Antibody variants against the yeast PHO85 cyclin-9

The target was the cyclin N-terminal domain of PHO85 cyclin-9 from Saccharomyces cerevisiae.

Target sequence: EMIQFLATSTASIIKIRENNNPIQGCRPPDLSIFIKNVVIQSNVQTPTLMATSVYLNKLKSVIPKNVYGINTTRHRIFLGCLILAAKTLNDSSPWNKHWTTYTEGLLRIREVNTIERELLEYLNWDVR

Starting antibody Fv, with VH and VL each numbered sequentially: VH: EVQLVESGGGLVQPGGSLRLSCAASGFNSSRYPMNWVRQAPGKGLEWVGEIEIELQGYTTHYAESVKGRFTISRDDSKNSLYLQMNSLKTEDTAVYYCARDLSSMRLIYSKNNDDGPWGQGTTVTVSS VL: DIVMTQTPLSLSVTPGQPASISCKSSQSLDAGFSYLYLNWVLQKPGQSPQRLIYEVSRRASGVPDRFSGSGSGTDFTLKISRVEAEDVGVYYCMQGIEPITFGQGTKLEIK

Predicted starting complex, target first:
Amino acid sequence: EMIQFLATSTASIIKIRENNNPIQGCRPPDLSIFIKNVVIQSNVQTPTLMATSVYLNKLKSVIPKNVYGINTTRHRIFLGCLILAAKTLNDSSPWNKHWTTYTEGLLRIREVNTIERELLEYLNWDVR
Amino acid sequence: EVQLVESGGGLVQPGGSLRLSCAASGFNSSRYPMNWVRQAPGKGLEWVGEIEIELQGYTTHYAESVKGRFTISRDDSKNSLYLQMNSLKTEDTAVYYCARDLSSMRLIYSKNNDDGPWGQGTTVTVSS
Amino acid sequence: DIVMTQTPLSLSVTPGQPASISCKSSQSLDAGFSYLYLNWVLQKPGQSPQRLIYEVSRRASGVPDRFSGSGSGTDFTLKISRVEAEDVGVYYCMQGIEPITFGQGTKLEIK
Repeated sequence: EMIQFLATSTASIIKIRENNNPIQGCRPPDLSIFIKNVVIQSNVQTPTLMATSVYLNKLKSVIPKNVYGINTTRHRIFLGCLILAAKTLNDSSPWNKHWTTYTEGLLRIREVNTIERELLEYLNWDVR
Repeated sequence: EVQLVESGGGLVQPGGSLRLSCAASGFNSSRYPMNWVRQAPGKGLEWVGEIEIELQGYTTHYAESVKGRFTISRDDSKNSLYLQMNSLKTEDTAVYYCARDLSSMRLIYSKNNDDGPWGQGTTVTVSS
Repeated sequence: DIVMTQTPLSLSVTPGQPASISCKSSQSLDAGFSYLYLNWVLQKPGQSPQRLIYEVSRRASGVPDRFSGSGSGTDFTLKISRVEAEDVGVYYCMQGIEPITFGQGTKLEIK
């Protein structure tokens, strides 16, 4: 299933170091559930999901092997790749404030904007 | 070397207008949100506003004290940031700094975020 | 807007002694998936401000390890383990999650 494939692909991008989680009591939802909810809420089409997978693969190839994320990094990576894919393929792509809504308020607009910019940095601003 | 250089400050009467510029060098400013921060004589720092990158719609945000009177813009082809100040008040007297991205986050926890530069400042005096 | 309140507003320290600056936010900075966007900025006499600490506890490039940041929720602290003469200036806490706001500043002086 596409959602599970995307979850597995996202998880493979980065290892999580649990002892570096800075916020006590912040526990994200399961990655598969987060991905499913965002995809449903955003109503993106299959070509956009396939492009998201391409960006996930590109990101995997450029992230150094010796770096780690925290318990929300995988969620943030997926969202960023989905937003970039949607904006690249769709003239009527939602604005970033709407993406905060699709996360049910888990991420604020400044956080969404920062995620997008950082992923572009790793992708060397090449989102073809 | 990464630098920001402000210009355009001067003496202006209350109710007047002034346009400040900030020239960036040593980096591509089009990839970063940019900020104006001011400091009244003998006082602390006060954020004036920010402008996001083109991908994020060049969205601007302002402190309440300047809303409706100040406008931030950027010209990415000139690597430059601008502050148009209208309906100036004596309370607007300050040194004005431009700064790259004041809020930072890393998706990849192990990588340092070095968003260093502030400009040297340009002085605006609003007085009869 | 989130109000950032620093204490003390002024601090006089003998060289080699520790210093501690408190910053309290009017709202918790631990919302949703948010990392703490709590920063510390130093403005040395006659200079432009410079980033000192970001993400609560991470030192900016070139900042000595005698500087450390900590905290969560509404309560944050900047510590200097051994104050040096070049540490004089005004220290500001700053939050970057909401419309950006600064604390009032804490002036550090050498006794």

Nothing here was measured; every structure and every effect on binding is a prediction.

The first variant, VH Leu55→Arg in CDR-H2, outperformed the starting design in predicted binding. Leucine had simply rested against target Glu116. Arginine formed a salt bridge with that glutamate and reached target Leu120 as well. The charge pairing probably outweighed the cost of approaching the positive target Lys87 and of losing the salt bridge between VH Glu52 and target Arg117. This variant became the current lead.

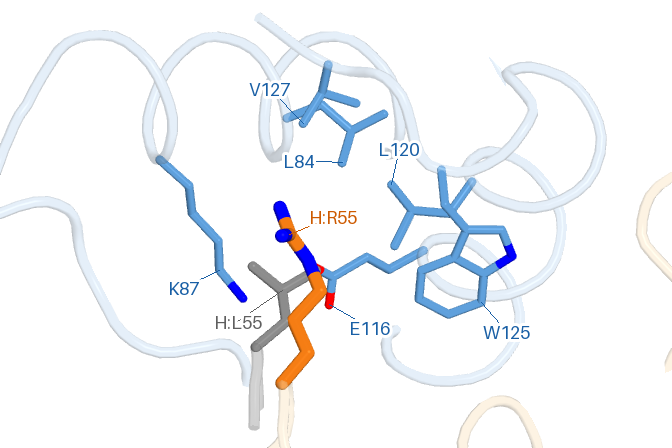
VH Leu55→Arg, with the old side chain in gray, the new one in orange, and target residues including Lys87, Glu116 and Leu120 in blue. Each close-up shows one of several predicted models, with close polar atoms joined by dashes; the text goes by what most predictions agree on, which may be fewer bonds.

VL Leu36→Trp, in CDR-L1, was predicted to leave the antibody binding about as tightly as the current lead. Leucine had only grazed target Ile70, whereas tryptophan lay against both Ile70 and Arg76. Covering more surface brought no evident benefit, and the edit was set aside.

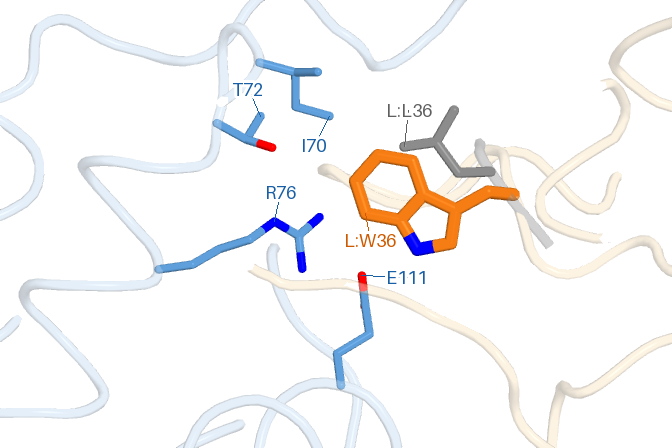
VL Leu36→Trp beside target Ile70, Thr72, Arg76 and Glu111.

In CDR-L3, VL Ile97→Leu was computed to be binding-neutral. Both side chains leaned on target Arg108, as one might expect of hydrophobic residues that differ only in their branching. Isoleucine stayed.

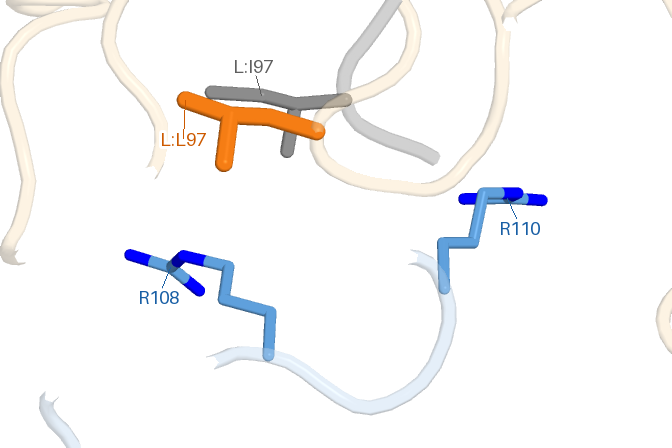
VL Ile97→Leu with target Arg108 and Arg110.

For the VL Asp30→Val variant, in CDR-L1, predicted binding improved. Aspartate had brushed target Gln24 and Cys26, and valine only brushed Cys26, so the contacts did not explain the result. One possibility is that an uncharged side chain was easier to accommodate beside this target loop than a carboxylate with no charged partner. The edit joined VH Arg55 in the current lead.

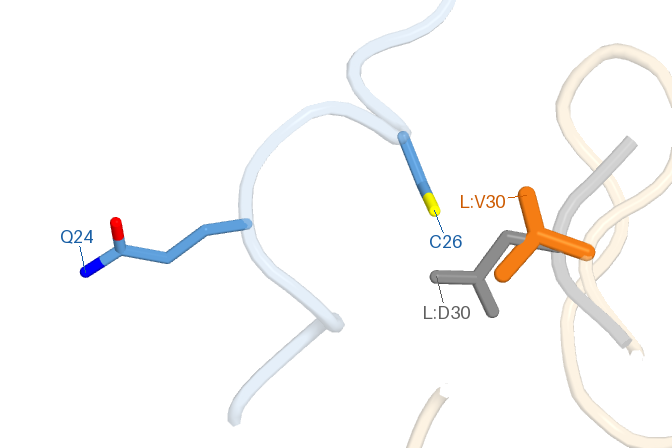
VL Asp30→Val near target Gln24 and Cys26.

The next variant, VL Phe33→Ser in the same loop, paralleled the current lead in modelled binding. The ring had nestled among target Pro28, Pro29, Phe34, Thr72, His75, Leu106 and Leu107. Serine gave up that largely hydrophobic pocket and hydrogen-bonded to target Arg76 and Glu111, while the antibody shifted on the target. The new polar contacts and altered fit may have compensated for the ring. Phenylalanine was retained.

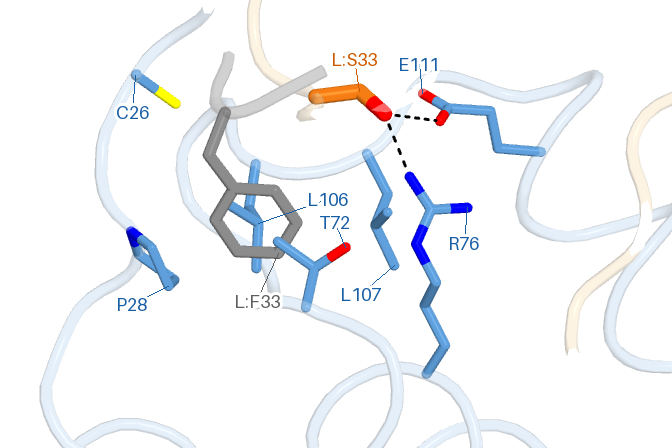
VL Phe33→Ser among target Pro28, Thr72, Arg76, Leu106, Leu107 and Glu111.

One position along, VL Ser34→Tyr was expected to leave the antibody binding about as tightly. Serine had hydrogen-bonded to target Arg76 and Glu111. Tyrosine instead bonded to target Asn71 and spread across Asn21, Gln24, Cys26, Ile70 and Thr72, while VH Tyr109 lost its packing against target Tyr68 and Ile70. This looked like an even trade, and it was not carried forward.

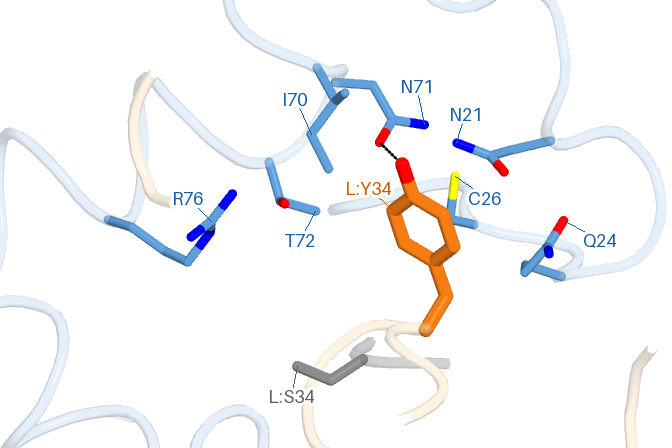
VL Ser34→Tyr with target Asn21, Gln24, Cys26, Ile70, Asn71 and Arg76.

Over in CDR-H3, VH Ser104→Arg was binding-neutral in the prediction. Serine's hydrogen bonds to target Thr114 and Arg117 gave way to a salt bridge with Glu118 on the same helix. The new charge pair was apparently worth no more than the bonds it replaced, so the current lead stood.

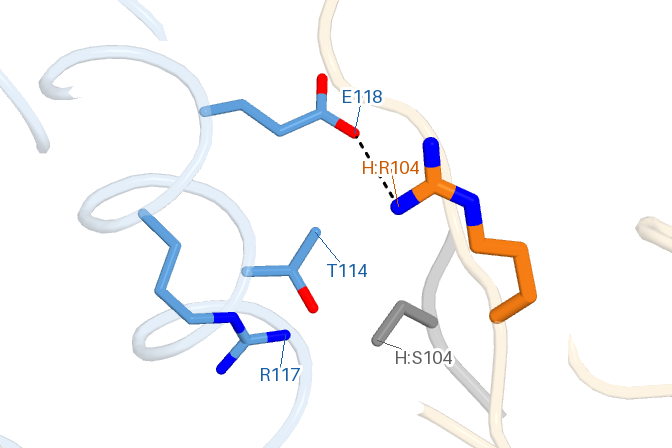
VH Ser104→Arg against target Thr114, Arg117 and Glu118.

For the variant combining VH Gly116→Ala, VL Val30→Leu and VL Phe33→Ser, predicted binding remained essentially unchanged. VH position 116, in CDR-H3, had no lasting contact with the target in either form. VL Leu30 reached target Gln24. VL Ser33 surrendered most of the ring's packing but hydrogen-bonded to target Arg76 and the backbone of Leu106. Again the antibody settled differently, suggesting that it could adjust to losing the ring. None of these edits was kept.

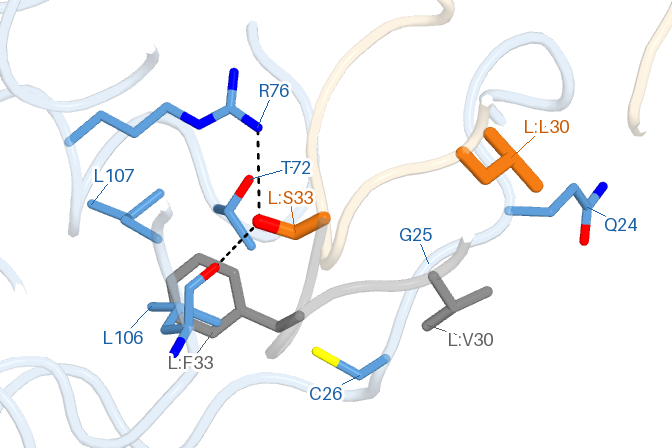
VL Phe33→Ser and VL Val30→Leu near target Gln24, Cys26, Thr72, Arg76 and Leu106.

A variant with VH Pro33→Tyr, VH Leu107→Ile and VH Tyr109→Ser underperformed the current lead in predicted binding, and by a wide margin. In CDR-H1, the new tyrosine kept proline's contact with target Arg117 and hydrogen-bonded to target Asn113, which lost its bond to VH Glu52. In CDR-H3, Ile107 preserved the backbone hydrogen bonds but lost leucine's packing against target Ile77, Glu118 and Leu119. VH Ser109 lost tyrosine's contacts with target Tyr68 and Ile70, including a backbone hydrogen bond to Tyr68. A looser CDR-H3 fit was a plausible cause, though no single edit could be blamed. All were dropped.

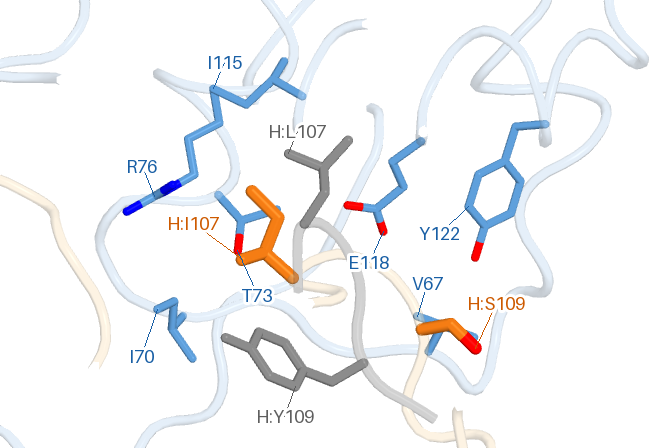
VH Leu107→Ile and VH Tyr109→Ser among target Val67, Ile70, Thr73, Arg76, Glu118 and Tyr122.

Together, VH Arg31→Tyr, VH Gln56→Tyr and VL Glu98→Asp were predicted to leave the antibody binding less tightly. VH Tyr31, in CDR-H1, lay against target Trp125 as arginine had. VH Tyr56, in CDR-H2, kept glutamine's hydrogen bonds to target Asn113 and Glu116 but not that to Arg117. VL Asp98, in CDR-L3, gained a salt bridge with target Arg110. Nearby, target Arg117 switched partners from VH Asp101 to VH Glu52, and VH Ile53 came away from target Trp125. The bulky rings may have disturbed this network, but the edits were not separated, and none was kept.

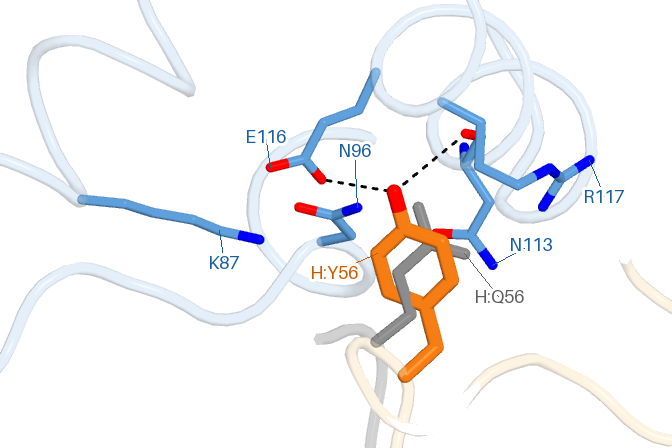
VH Gln56→Tyr beside target Asn113, Glu116 and Arg117.

The combination of VH Gln56→Ala, VH Ser104→Ile and VL Tyr35→Glu was a loss for predicted binding. Alanine could not supply glutamine's hydrogen bonds to target Asn113, Glu116 and Arg117, and isoleucine lost serine's bonds to target Thr114 and Arg117. In CDR-L1, glutamate exchanged tyrosine's contacts with target Ile23 and Cys26 for contact with Gln24 and a hydrogen bond to Asn19. Stripping polar partners from the target helix may have been costly, although the VL edit could also have contributed. The current lead was unchanged.

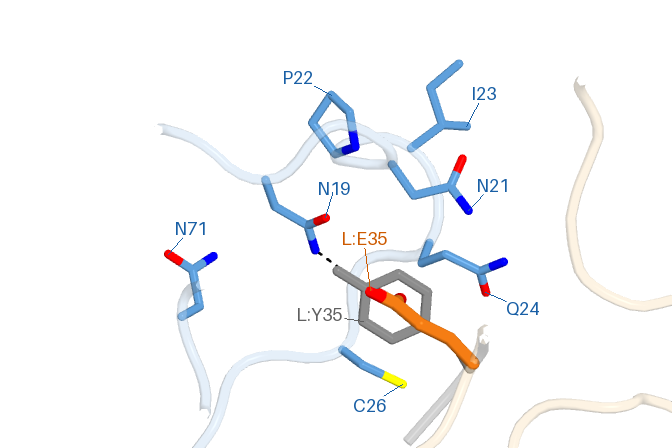
VL Tyr35→Glu near target Asn19, Ile23, Gln24 and Cys26.

For VL Ile97→Leu, now tried in a design carrying VL Val30, computed binding again held steady. Isoleucine here only skimmed target Arg108 and Arg110, while leucine sat more fully against Arg108. That closer fit did not translate into an advantage, and the variant was set aside.

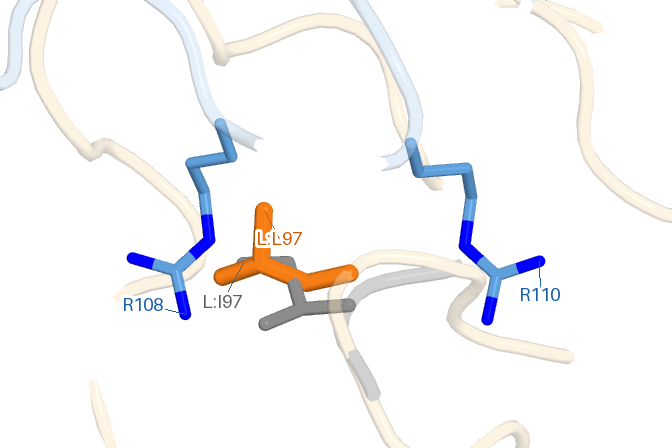
VL Ile97→Leu alongside target Arg108 and Arg110.

The VH Leu107→Val variant matched the current lead in predicted binding. Valine lost contact with target Arg76, Ile77 and Leu119, picked up Ile115, and kept the backbone hydrogen bonds to Thr73 and Glu118. Leucine, isoleucine and valine all made those bonds, so the backbone may have mattered more here than the exact side chain. This hinted, without proving it, that VH Ile107 alone did not account for the earlier large loss. Leucine stayed.

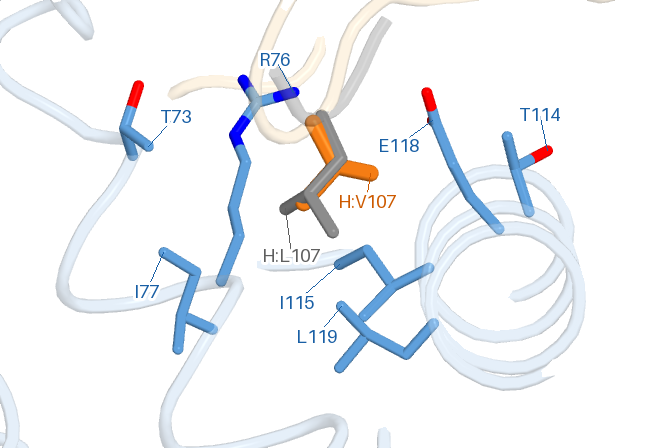
VH Leu107→Val among target Thr73, Arg76, Ile77, Ile115, Glu118 and Leu119.

For the variant with VL Tyr37→Phe, VL Ile97→Leu and VL Pro99→Asn, predicted binding improved. In CDR-L1, Phe37 stayed against target Glu111 but lacked the hydroxyl that had bonded to it. In CDR-L3, Leu97 again met target Arg108. VL Asn99 hydrogen-bonded to target Arg110, where proline had offered no stable contact, while VL Gly96 lost its backbone bond to that arginine. Since VL Leu97 alone had been neutral, the gain probably required one or both of the other edits. All three were carried forward.

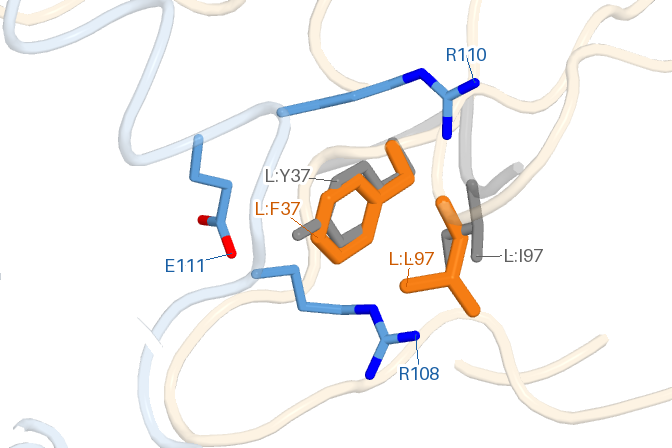
VL Tyr37→Phe and VL Ile97→Leu with target Arg108, Arg110 and Glu111.

That variant was the best overall, carrying VH Leu55→Arg together with VL Asp30→Val, Tyr37→Phe, Ile97→Leu and Pro99→Asn. Its predicted binding was far better than that of the starting design, and its interface was modelled with confidence.

Final design: VH: EVQLVESGGGLVQPGGSLRLSCAASGFNSSRYPMNWVRQAPGKGLEWVGEIEIERQGYTTHYAESVKGRFTISRDDSKNSLYLQMNSLKTEDTAVYYCARDLSSMRLIYSKNNDDGPWGQGTTVTVSS VL: DIVMTQTPLSLSVTPGQPASISCKSSQSLVAGFSYLFLNWVLQKPGQSPQRLIYEVSRRASGVPDRFSGSGSGTDFTLKISRVEAEDVGVYYCMQGLENITFGQGTKLEIK

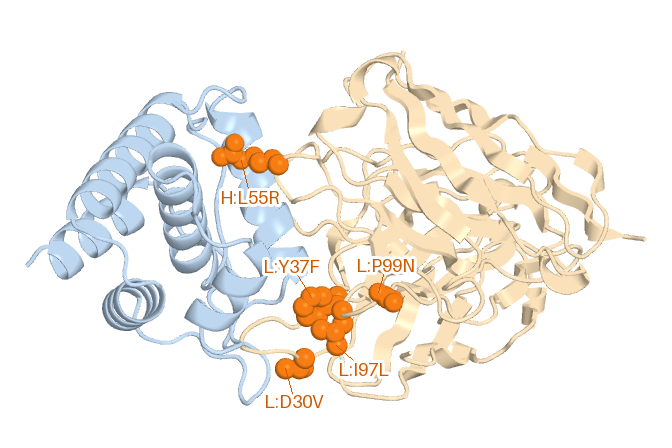
The whole final complex, with the target in pale blue, the antibody in pale orange, and side chains that differ from the start as orange spheres.

So what did this target want from a binder? Above all, the predictions favored charged and polar partners along the target helix from Arg110 to Glu118. These were an arginine at VH 55 for target Glu116, acidic residues at VH 50 and 101 for target Arg110 and Arg117, and compact hydrogen-bonding side chains such as VH Gln56 and VL Asn99. Hydrophobic and aromatic residues at VH 107 to 109 supplied packing and backbone hydrogen bonds. In VL, the predictions preferred valine to aspartate at position 30, and favored Phe37, Leu97 and Asn99 as a set. VL Phe33 filled a pocket, yet serine was tolerated there.

Extra bulk at VL 34 or 36 brought no predicted benefit. The changes to avoid, with the caution that they were seen only in combinations, were those that replaced VH Gln56 and disturbed the polar network around target Arg117, or that thinned the CDR-H3 packing and removed the ring of VH Tyr109.